# Shaping a Minibinder Against a Polyisoprenoid-Binding Protein

The target was a polyisoprenoid-binding protein from Burkholderiales.

Target sequence: MTKLFASLLFTAALLPAQAATLQPEKSDVTFTFKQMGVPVDGKFKKFEAQLDFDAKKPEAGKIAFTVDLGSVSLGDPSFDKELAGATWFDTKRNGKATFVSTGIKATGPGKYDVAGKLTIKGAARDLVVPITVAGGVASGSVPIKRLDFKIGDGEWADTSIVANDVTVKFKLAFAGL

The starting binder was a 76-residue design with two helices: PPPRRRRVRELIKALNMLFMANLIYVFRSGPPPSSHHHHHYSSSDRRRRRRLRKALIKRLKELYRAMLDAIERLAQ

Predicted structure:
């Protein structure tokens, strides 16, 4: 009886501190690219984030972010199907894009630079993502060069048709942040 | 009725989607595979078809640009 009671207390003491939990319904991951100079907006409907972050110790923080590439939408089923294809995201072989942080540095009140590795379609690139953390929301905007990841290769690599630059915007709401 | 600038943006978006659909169709047809030696096609035939296809793509881009420019002028 005494050992079981001590065991229960020990187990309760080992419960992890409440980690920040992504609230997908309050979050948004969108992108904008230009086709012949005309902005086209899209979004990803499914994504995950793991955030171990304390504003008092930003350098010790860790961020992992995953996007389900098959959840891409331009608001048209035939274009969404094209983007899932081998020319674009190739979701049969590369279902997810991932960003894993390697370092976090505070740059001002509620502002941070997150260094990390972005992997899309089997290609990896190091980048620094500026983020703002306010009101439980991590948000930012990051330019991506799509051809670094062979997104829209072959004849679609003509940047006079679809620009190389893609602006990705995110608002990631976390309970417990 | 919707504001004039909204109607212009909707028209440009629709035109852009049509252009994208046309390019998806053309690019799915692709140039002939250079790794295959086809008994039906000479190397001069393959070069001619590639030139015609490139010309088609160029004309589609020019047409789309002209239509965008016309819409912008009419919206002034």
């Amino acid at each position: 009886m005494t050992k079981l009671f001590a065991s229960l207390l020990f187990t309760a003491a080992l419960l992890p501190a409440q980690a920040a939990t992504l609230q997908p319904e309050k979050s948004d991951v969108t992108f904008t690219f230009k086709q012949m100079g005309v902005p086209v907006d899209g979004k990803f409907k499914k994504f995950e984030a793991q955030l171990d972050f304390d504003a008092k110790k930003p350098e010790a923080g860790k961020i992992a972010f995953t996007v389900d590439l098959g959840s891409v939408s331009l608001g048209d089923p035939s274009f969404d199907k094209e983007l899932a294809g081998a020319t674009w995201f190739d979701t049969k072989r590369n279902g997810k894009a991932t960003f894993v942080s390697t370092g976090i540095k505070a740059t001002g009140p509620g502002k941070y630079d997150v260094a990390g590795k972005l992997t899309i379609k089997g290609a990896a690139r190091d980048l620094v993502v500026p983020i703002t953390v306010a009101g439980g929301v991590a948000s930012g905007s990051v330019p991506i060069k799509r051809l670094d990841f062979k997104i829209g290769d072959g004849e679609w690599a003509d940047t006079s048709i679809v620009a190389n630059d893609v602006t990705v915007k995110f608002k990631l709401a976390f309970a417990g942040l | 009725p919707p504001p004039r600038r909204r109607r212009v943006r909707e028209l440009i978006k629709a035109l852009n989607m049509l252009f994208m659909a046309n390019l998806i169709y053309v690019f799915r047809s692709g140039p002939p595979p250079s790794s295959h030696h086809h008994h039906h096609y000479s190397s001069s035939d393959r070069r001619r078809r590639r030139r015609l296809r490139k010309a088609l793509i160029k004309r589609l881009k020019e047409l789309y640009r002209a239509m965008l420019d016309a819409i912008e002028r009419l919206a002034q």

The site on the target included a strand-and-loop segment carrying Gln35, Met36 and Val38, a helix bearing Phe79 and Glu82, and a stretch from Glu155 and Trp156 to Ile161. All structures and outcomes were computed rather than measured, with each change judged from a predicted interface. Every variant was built on, and compared with, the best design so far, called the incumbent.

## The surface from Met36 to Trp156

The first variant combined Asn16Arg, Phe19Tyr, Phe27Ala and Lys61Phe. Binder Asn16 had hydrogen-bonded to target Gln35, Phe19 had rested on Gln35 and Met36, and Phe27 had covered Glu155, Trp156 and Ile161. The partners of binder Lys61 included Asp158 and Ser160. These changes were expected to lower affinity sharply. No reliable binding arrangement emerged, perhaps because polar bonds and aromatic packing were disturbed together.

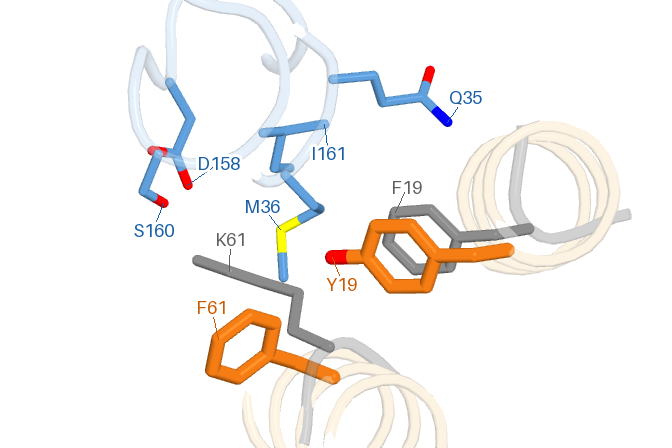
Lys61Phe and Phe19Tyr are laid onto the earlier pose near target Gln35, Met36 and Asp158, with old side chains gray, new ones orange and target residues blue. Here and below, any dashes link polar atoms that lie close in one sampled model; the text goes by what most predictions agree on, which may be fewer bonds.

Next came Met20Phe, Asn22Ala, Arg53Met and Tyr64Phe. Binder Met20 had touched target Gln35 and Phe79, Arg53 had formed a salt bridge with Glu155, and Tyr64 had leaned on Met36, while Asn22 had no steady partner. This variant ranked higher for predicted binding and became the incumbent. Phe20 additionally reached target Trp88 and Trp156, Phe64 stayed on Met36, and Met53 gave up the salt bridge. Fitting a ring among the target's aromatic side chains plausibly outweighed that loss, although no change was tested alone.

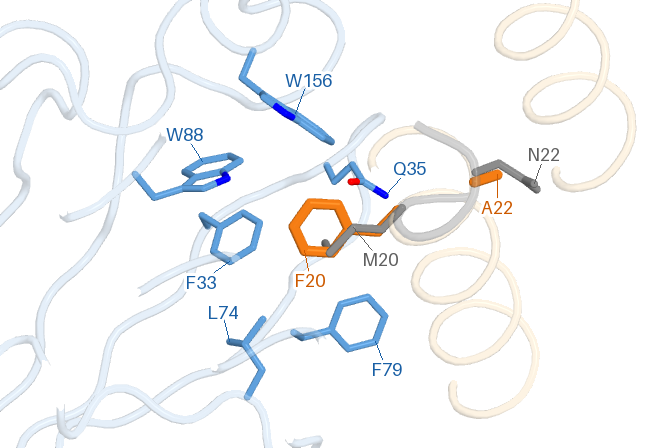
Met20Phe and Asn22Ala are shown with target Phe79, Trp88 and Trp156.

Lys13Phe, Phe27Arg, Met53Ala and Phe64Tyr followed. Binder Lys13 had grazed target Val38 and Pro39, Phe27 had lain against Glu155 and Trp156, Met53 had brushed Glu155, and Phe64 had touched Met36. Under these changes, predicted binding was far worse, and the binder could not be placed with confidence. Since the starting design had accommodated Tyr64, losing the Phe27 ring was a likelier cause.

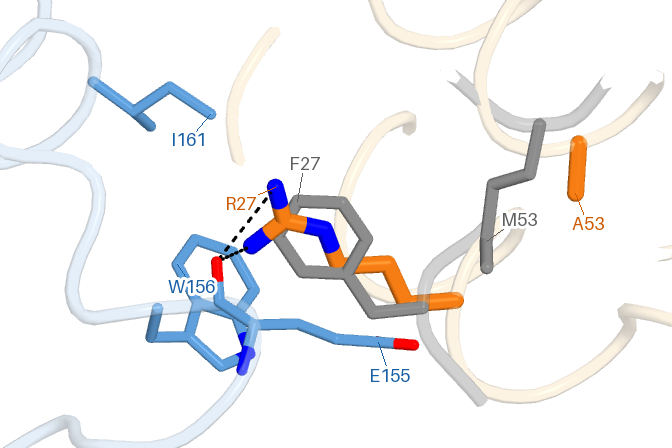
Phe27Arg and Met53Ala are shown with target Glu155, Trp156 and Ile161.

## The Val38 strand and the Phe79 helix

Another variant carried Lys13Phe, Asn16Gln and Met17Val. Binder Lys13 had only skimmed the target, Asn16 had engaged target Gln35 and Val38, and Met17 had contacted Val40 and Phe79. The changes were expected to raise affinity, and all were carried forward. Phe13 now lay against target Gly75, Asp76 and Phe79, Gln16 added a hydrogen bond to the Val38 backbone, and Val17 met Asp76 and Phe79. Both the new ring and the longer reach of glutamine may have helped.

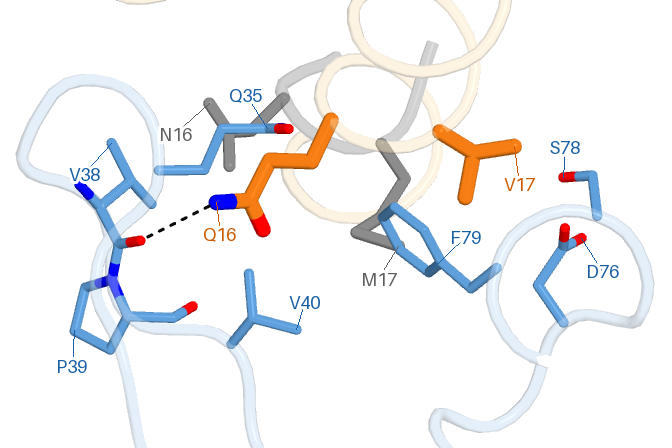
Asn16Gln and Met17Val are shown with target Gln35, Val38, Asp76 and Phe79.

Phe13Glu, Leu23Val, Arg28Glu and Arg50Asp were tried together. Binder Phe13 had covered the patch around target Asp76, Leu23 had touched Trp156 and Ile161, and Arg28 and Arg50 had formed salt bridges with Glu82 and Glu155, respectively. Against the incumbent, this variant ranked lower for predicted binding. Glu13 found no steady partner, Val23 lost Ile161, and both salt bridges became encounters between negative charges. This acidic surface probably repelled the added carboxylates.

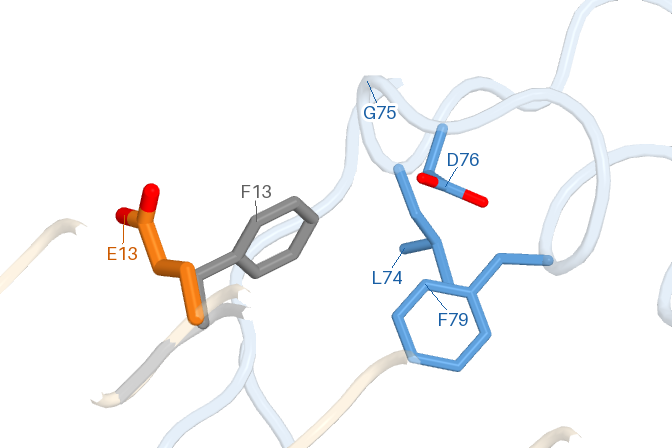
Phe13Glu is shown with target Gly75, Asp76 and Phe79.

The next set was Phe19Tyr, Phe20Ile, Leu23Thr and Ile57Val. Binder Phe19 had rested on target Gln35 and Met36, Phe20 on Glu82 and the aromatic cluster, and Leu23 on Trp156 and Ile161, which Ile57 also grazed. Modelled binding was much worse, with no dependable placement. The smaller, branched side chains at 20 and 23 may have left the hydrophobic centre underfilled.

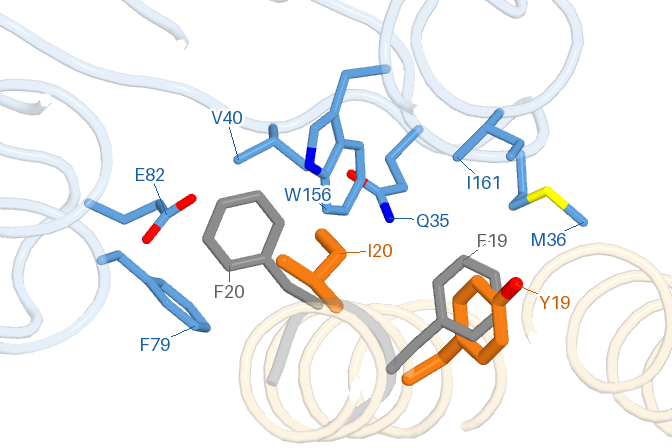
Phe20Ile and Phe19Tyr are shown with target Gln35, Met36, Phe79 and Trp156.

## The binder's periphery and contact face

Arg6Ala, Val8Ala and Ala75Gly altered binder positions that had no lasting contact with the target. They were expected to leave affinity roughly intact, and the incumbent stayed. The replacements made no steady contacts either, which probably explained the indifference.

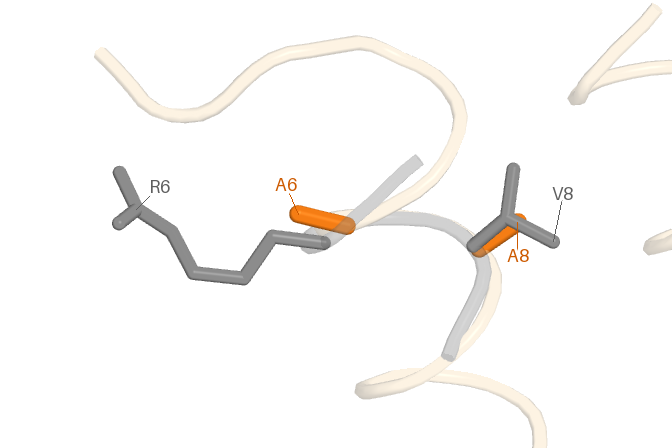
Arg6Ala and Val8Ala are shown, with no target residue close enough to draw.

Gln16Phe, Phe19His, Phe27Val and Arg28Lys lay along the first helix. Binder Gln16 had hydrogen-bonded to target Gln35 and Val38, Phe19 had touched Gln35 and Met36, Phe27 had covered Glu155 and Trp156, and Arg28 had paired with Glu82. The variant ranked far below the incumbent for predicted binding and yielded no trustworthy complex. Removing the amide and two packing phenyl rings probably mattered more than exchanging one positive residue for another.

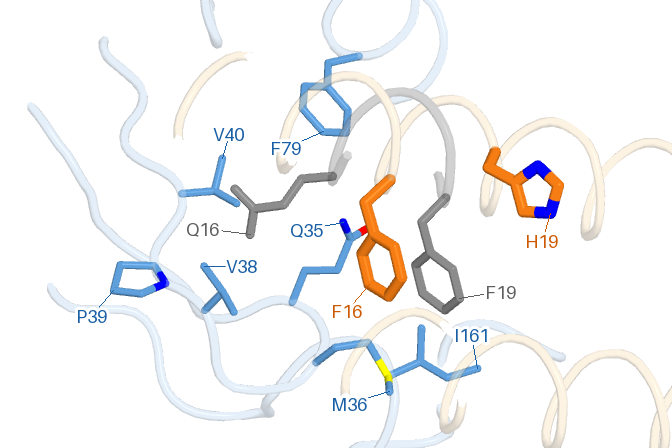
Gln16Phe and Phe19His are laid onto the earlier pose near target Gln35, Met36 and Val38.

Pro2Ala, Ser29Thr, Gly30Tyr and Arg49Leu replaced binder residues without steady target partners. Predicted binding was essentially unaffected, and the changes were not kept. None of the new residues, even the bulky Tyr30, engaged the target consistently.

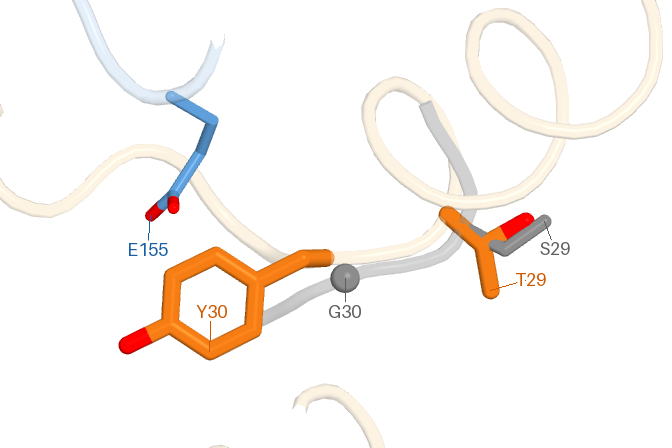
Gly30Tyr and Ser29Thr are shown with target Glu155.

## Around Glu82 and the Gly75 loop

Phe19Ser, Ile24Lys, Phe27Leu and Arg50Ile came next. Binder Phe19 had contacted target Gln35 and Met36, Ile24 had met Glu82, Phe27 had covered Glu155 and Trp156, and Arg50 had paired with Glu155. The changes were expected to lower affinity greatly, and the binder's position became uncertain. Any attraction between Lys24 and target Glu82 apparently could not repay the loss of two rings and a salt bridge.

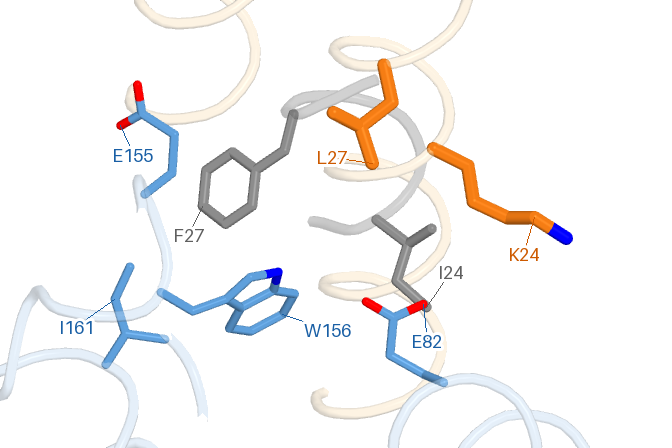
Phe27Leu and Ile24Lys are laid onto the earlier pose near target Glu82, Glu155 and Trp156.

A further variant joined Phe13Tyr, Arg28Lys, Ser43Arg and Met67Leu. Binder Phe13 had touched target Gly75, Asp76 and Phe79, and Arg28 had paired with Glu82; the other two lacked steady contacts. Compared with the incumbent, it ranked lower for predicted binding. Lys28 preserved the salt bridge, but Tyr13 merely brushed target Leu74, suggesting that the added hydroxyl fitted this patch poorly.

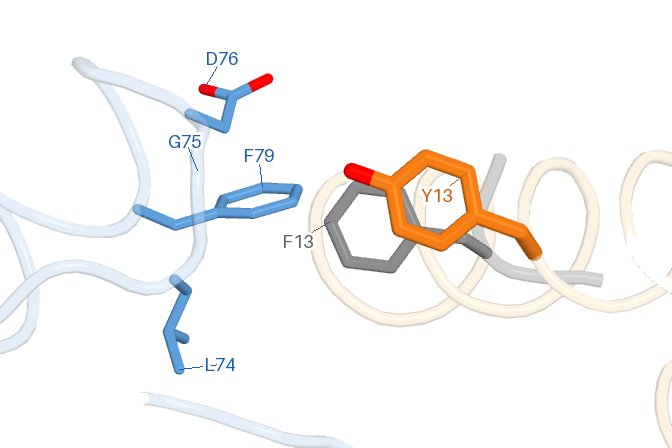
Phe13Tyr is shown with target Leu74, Gly75, Asp76 and Phe79.

Phe13Tyr was then combined with Gln16Leu and Arg28His. The original binder residues had supplied, respectively, packing around target Asp76, hydrogen bonds to Gln35 and Val38, and the Glu82 salt bridge. Computed binding was far worse, with no convincing arrangement. Because the previous Tyr13 variant had still docked, losing the amide at 16 or the dependable charge at 28 probably added to the damage.

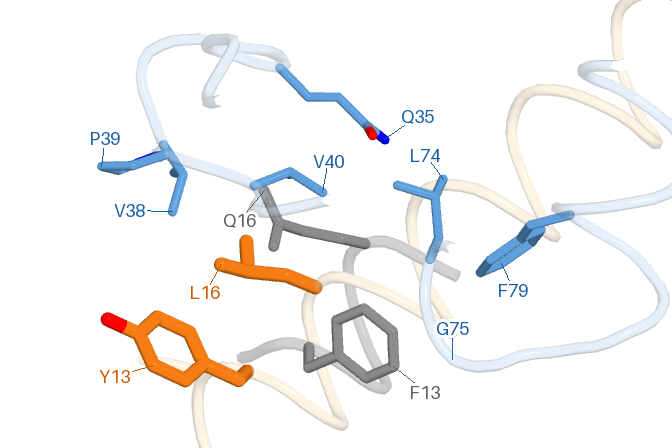
Gln16Leu and Phe13Tyr are shown with target Gln35, Val38, Gly75 and Phe79.

## Beside Trp156, Ile161 and Gln35

Pro1Ser, Ile24Thr, Ser42Asn and Ile57Val were introduced together. Binder Ile24 had rested on target Glu82 and Ile57 had skimmed Ile161, while the others had no steady partners. These changes were expected to raise affinity, and the variant became the incumbent. Thr24 lightly touched target Glu82 and Trp156, and Val57 still skimmed Ile161. Elsewhere, binder Gln16 gained a hydrogen bond to Gln35 and contact with Val40. The helix may have settled differently, but contacts at the changed positions did not explain the gain.

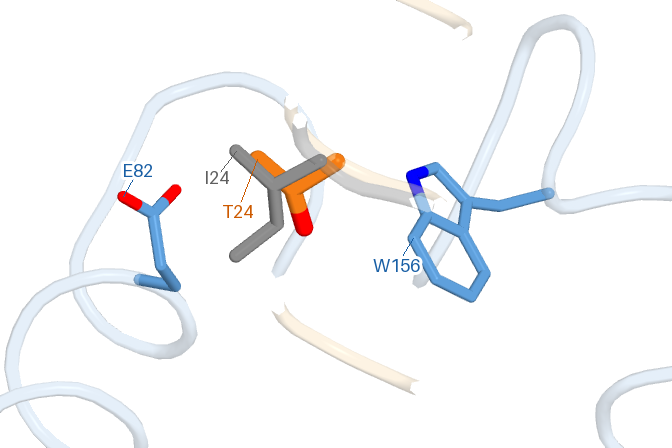
Ile24Thr is shown with target Glu82 and Trp156.

Gln16Val, Thr24Val, Pro33His and Val57Trp followed. Binder Gln16 had hydrogen-bonded to target Gln35 and Val38, Pro33 had rested on Glu155, and Thr24 and Val57 had made glancing contacts. This variant ranked far lower for predicted binding and could not be docked reliably. Valine's inability to replace the amide's hydrogen bonds was one likely cause, and crowding by Trp57 was another possibility.

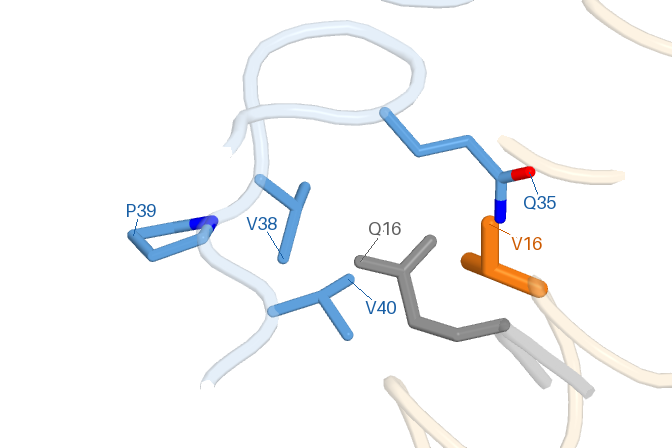
Gln16Val is laid onto the earlier pose near target Gln35, Val38 and Val40.

Phe13Asp, Met53Asn and Phe64Lys spanned both helices. Binder Phe13 had covered the patch around target Asp76, Met53 had touched Glu155, and Phe64 had lain on Met36 and Val38. Under these changes, predicted binding was much worse. Asp13 lost its steady contacts and Asn53 only grazed Glu155, although Lys64 kept its neighbours and hydrogen-bonded to the Gln35 backbone. That bond apparently could not offset the lost packing and the cost of placing a charge against nonpolar side chains.

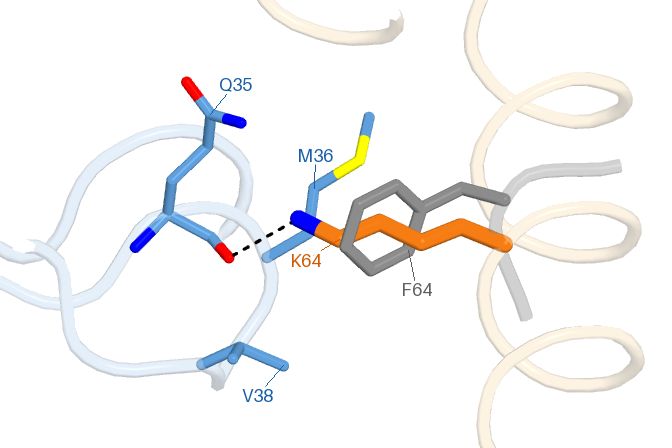
Phe64Lys is shown with target Gln35, Met36 and Val38.

## The interface as a whole

The best design overall was: SPPRRRRVRELIFALQVLFFAALTYVFRSGPPPSSHHHHHYNSSDRRRRRRLMKALVKRLKELFRAMLDAIERLAQ

It carried Pro1Ser, Lys13Phe, Asn16Gln, Met17Val, Met20Phe, Asn22Ala, Ile24Thr, Ser42Asn, Arg53Met, Ile57Val and Tyr64Phe. It ranked far above the start for predicted binding, and its interface was modelled with confidence.

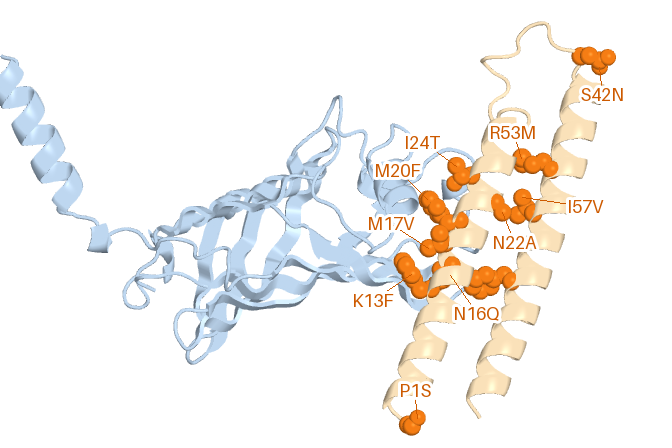
The final complex is shown with the target pale blue, the binder pale orange and side chains that differ from the start as orange spheres.

The predictions favored a largely hydrophobic face on the binder's first helix: Phe13 and Val17 against target Asp76 and Phe79, Phe19 on Gln35 and Met36, Phe20 among Phe79, Trp88 and Trp156, and Leu23 and Phe27 over Trp156 and Ile161. Within that face they favored an amide, with binder Gln16 bonding to target Gln35 and the Val38 backbone. Around it, binder Phe64 covered Met36 and Val38, Lys61 bonded to Ser160, and the positive Arg28 and Arg50 complemented target Glu82 and Glu155.

Because changes came in groups, each individual preference remained an inference. The predictions disfavored variants that put acids near the target's acids, placed tyrosine at binder position 13, removed the amide at 16, or replaced the phenylalanines at 19, 20 and 27.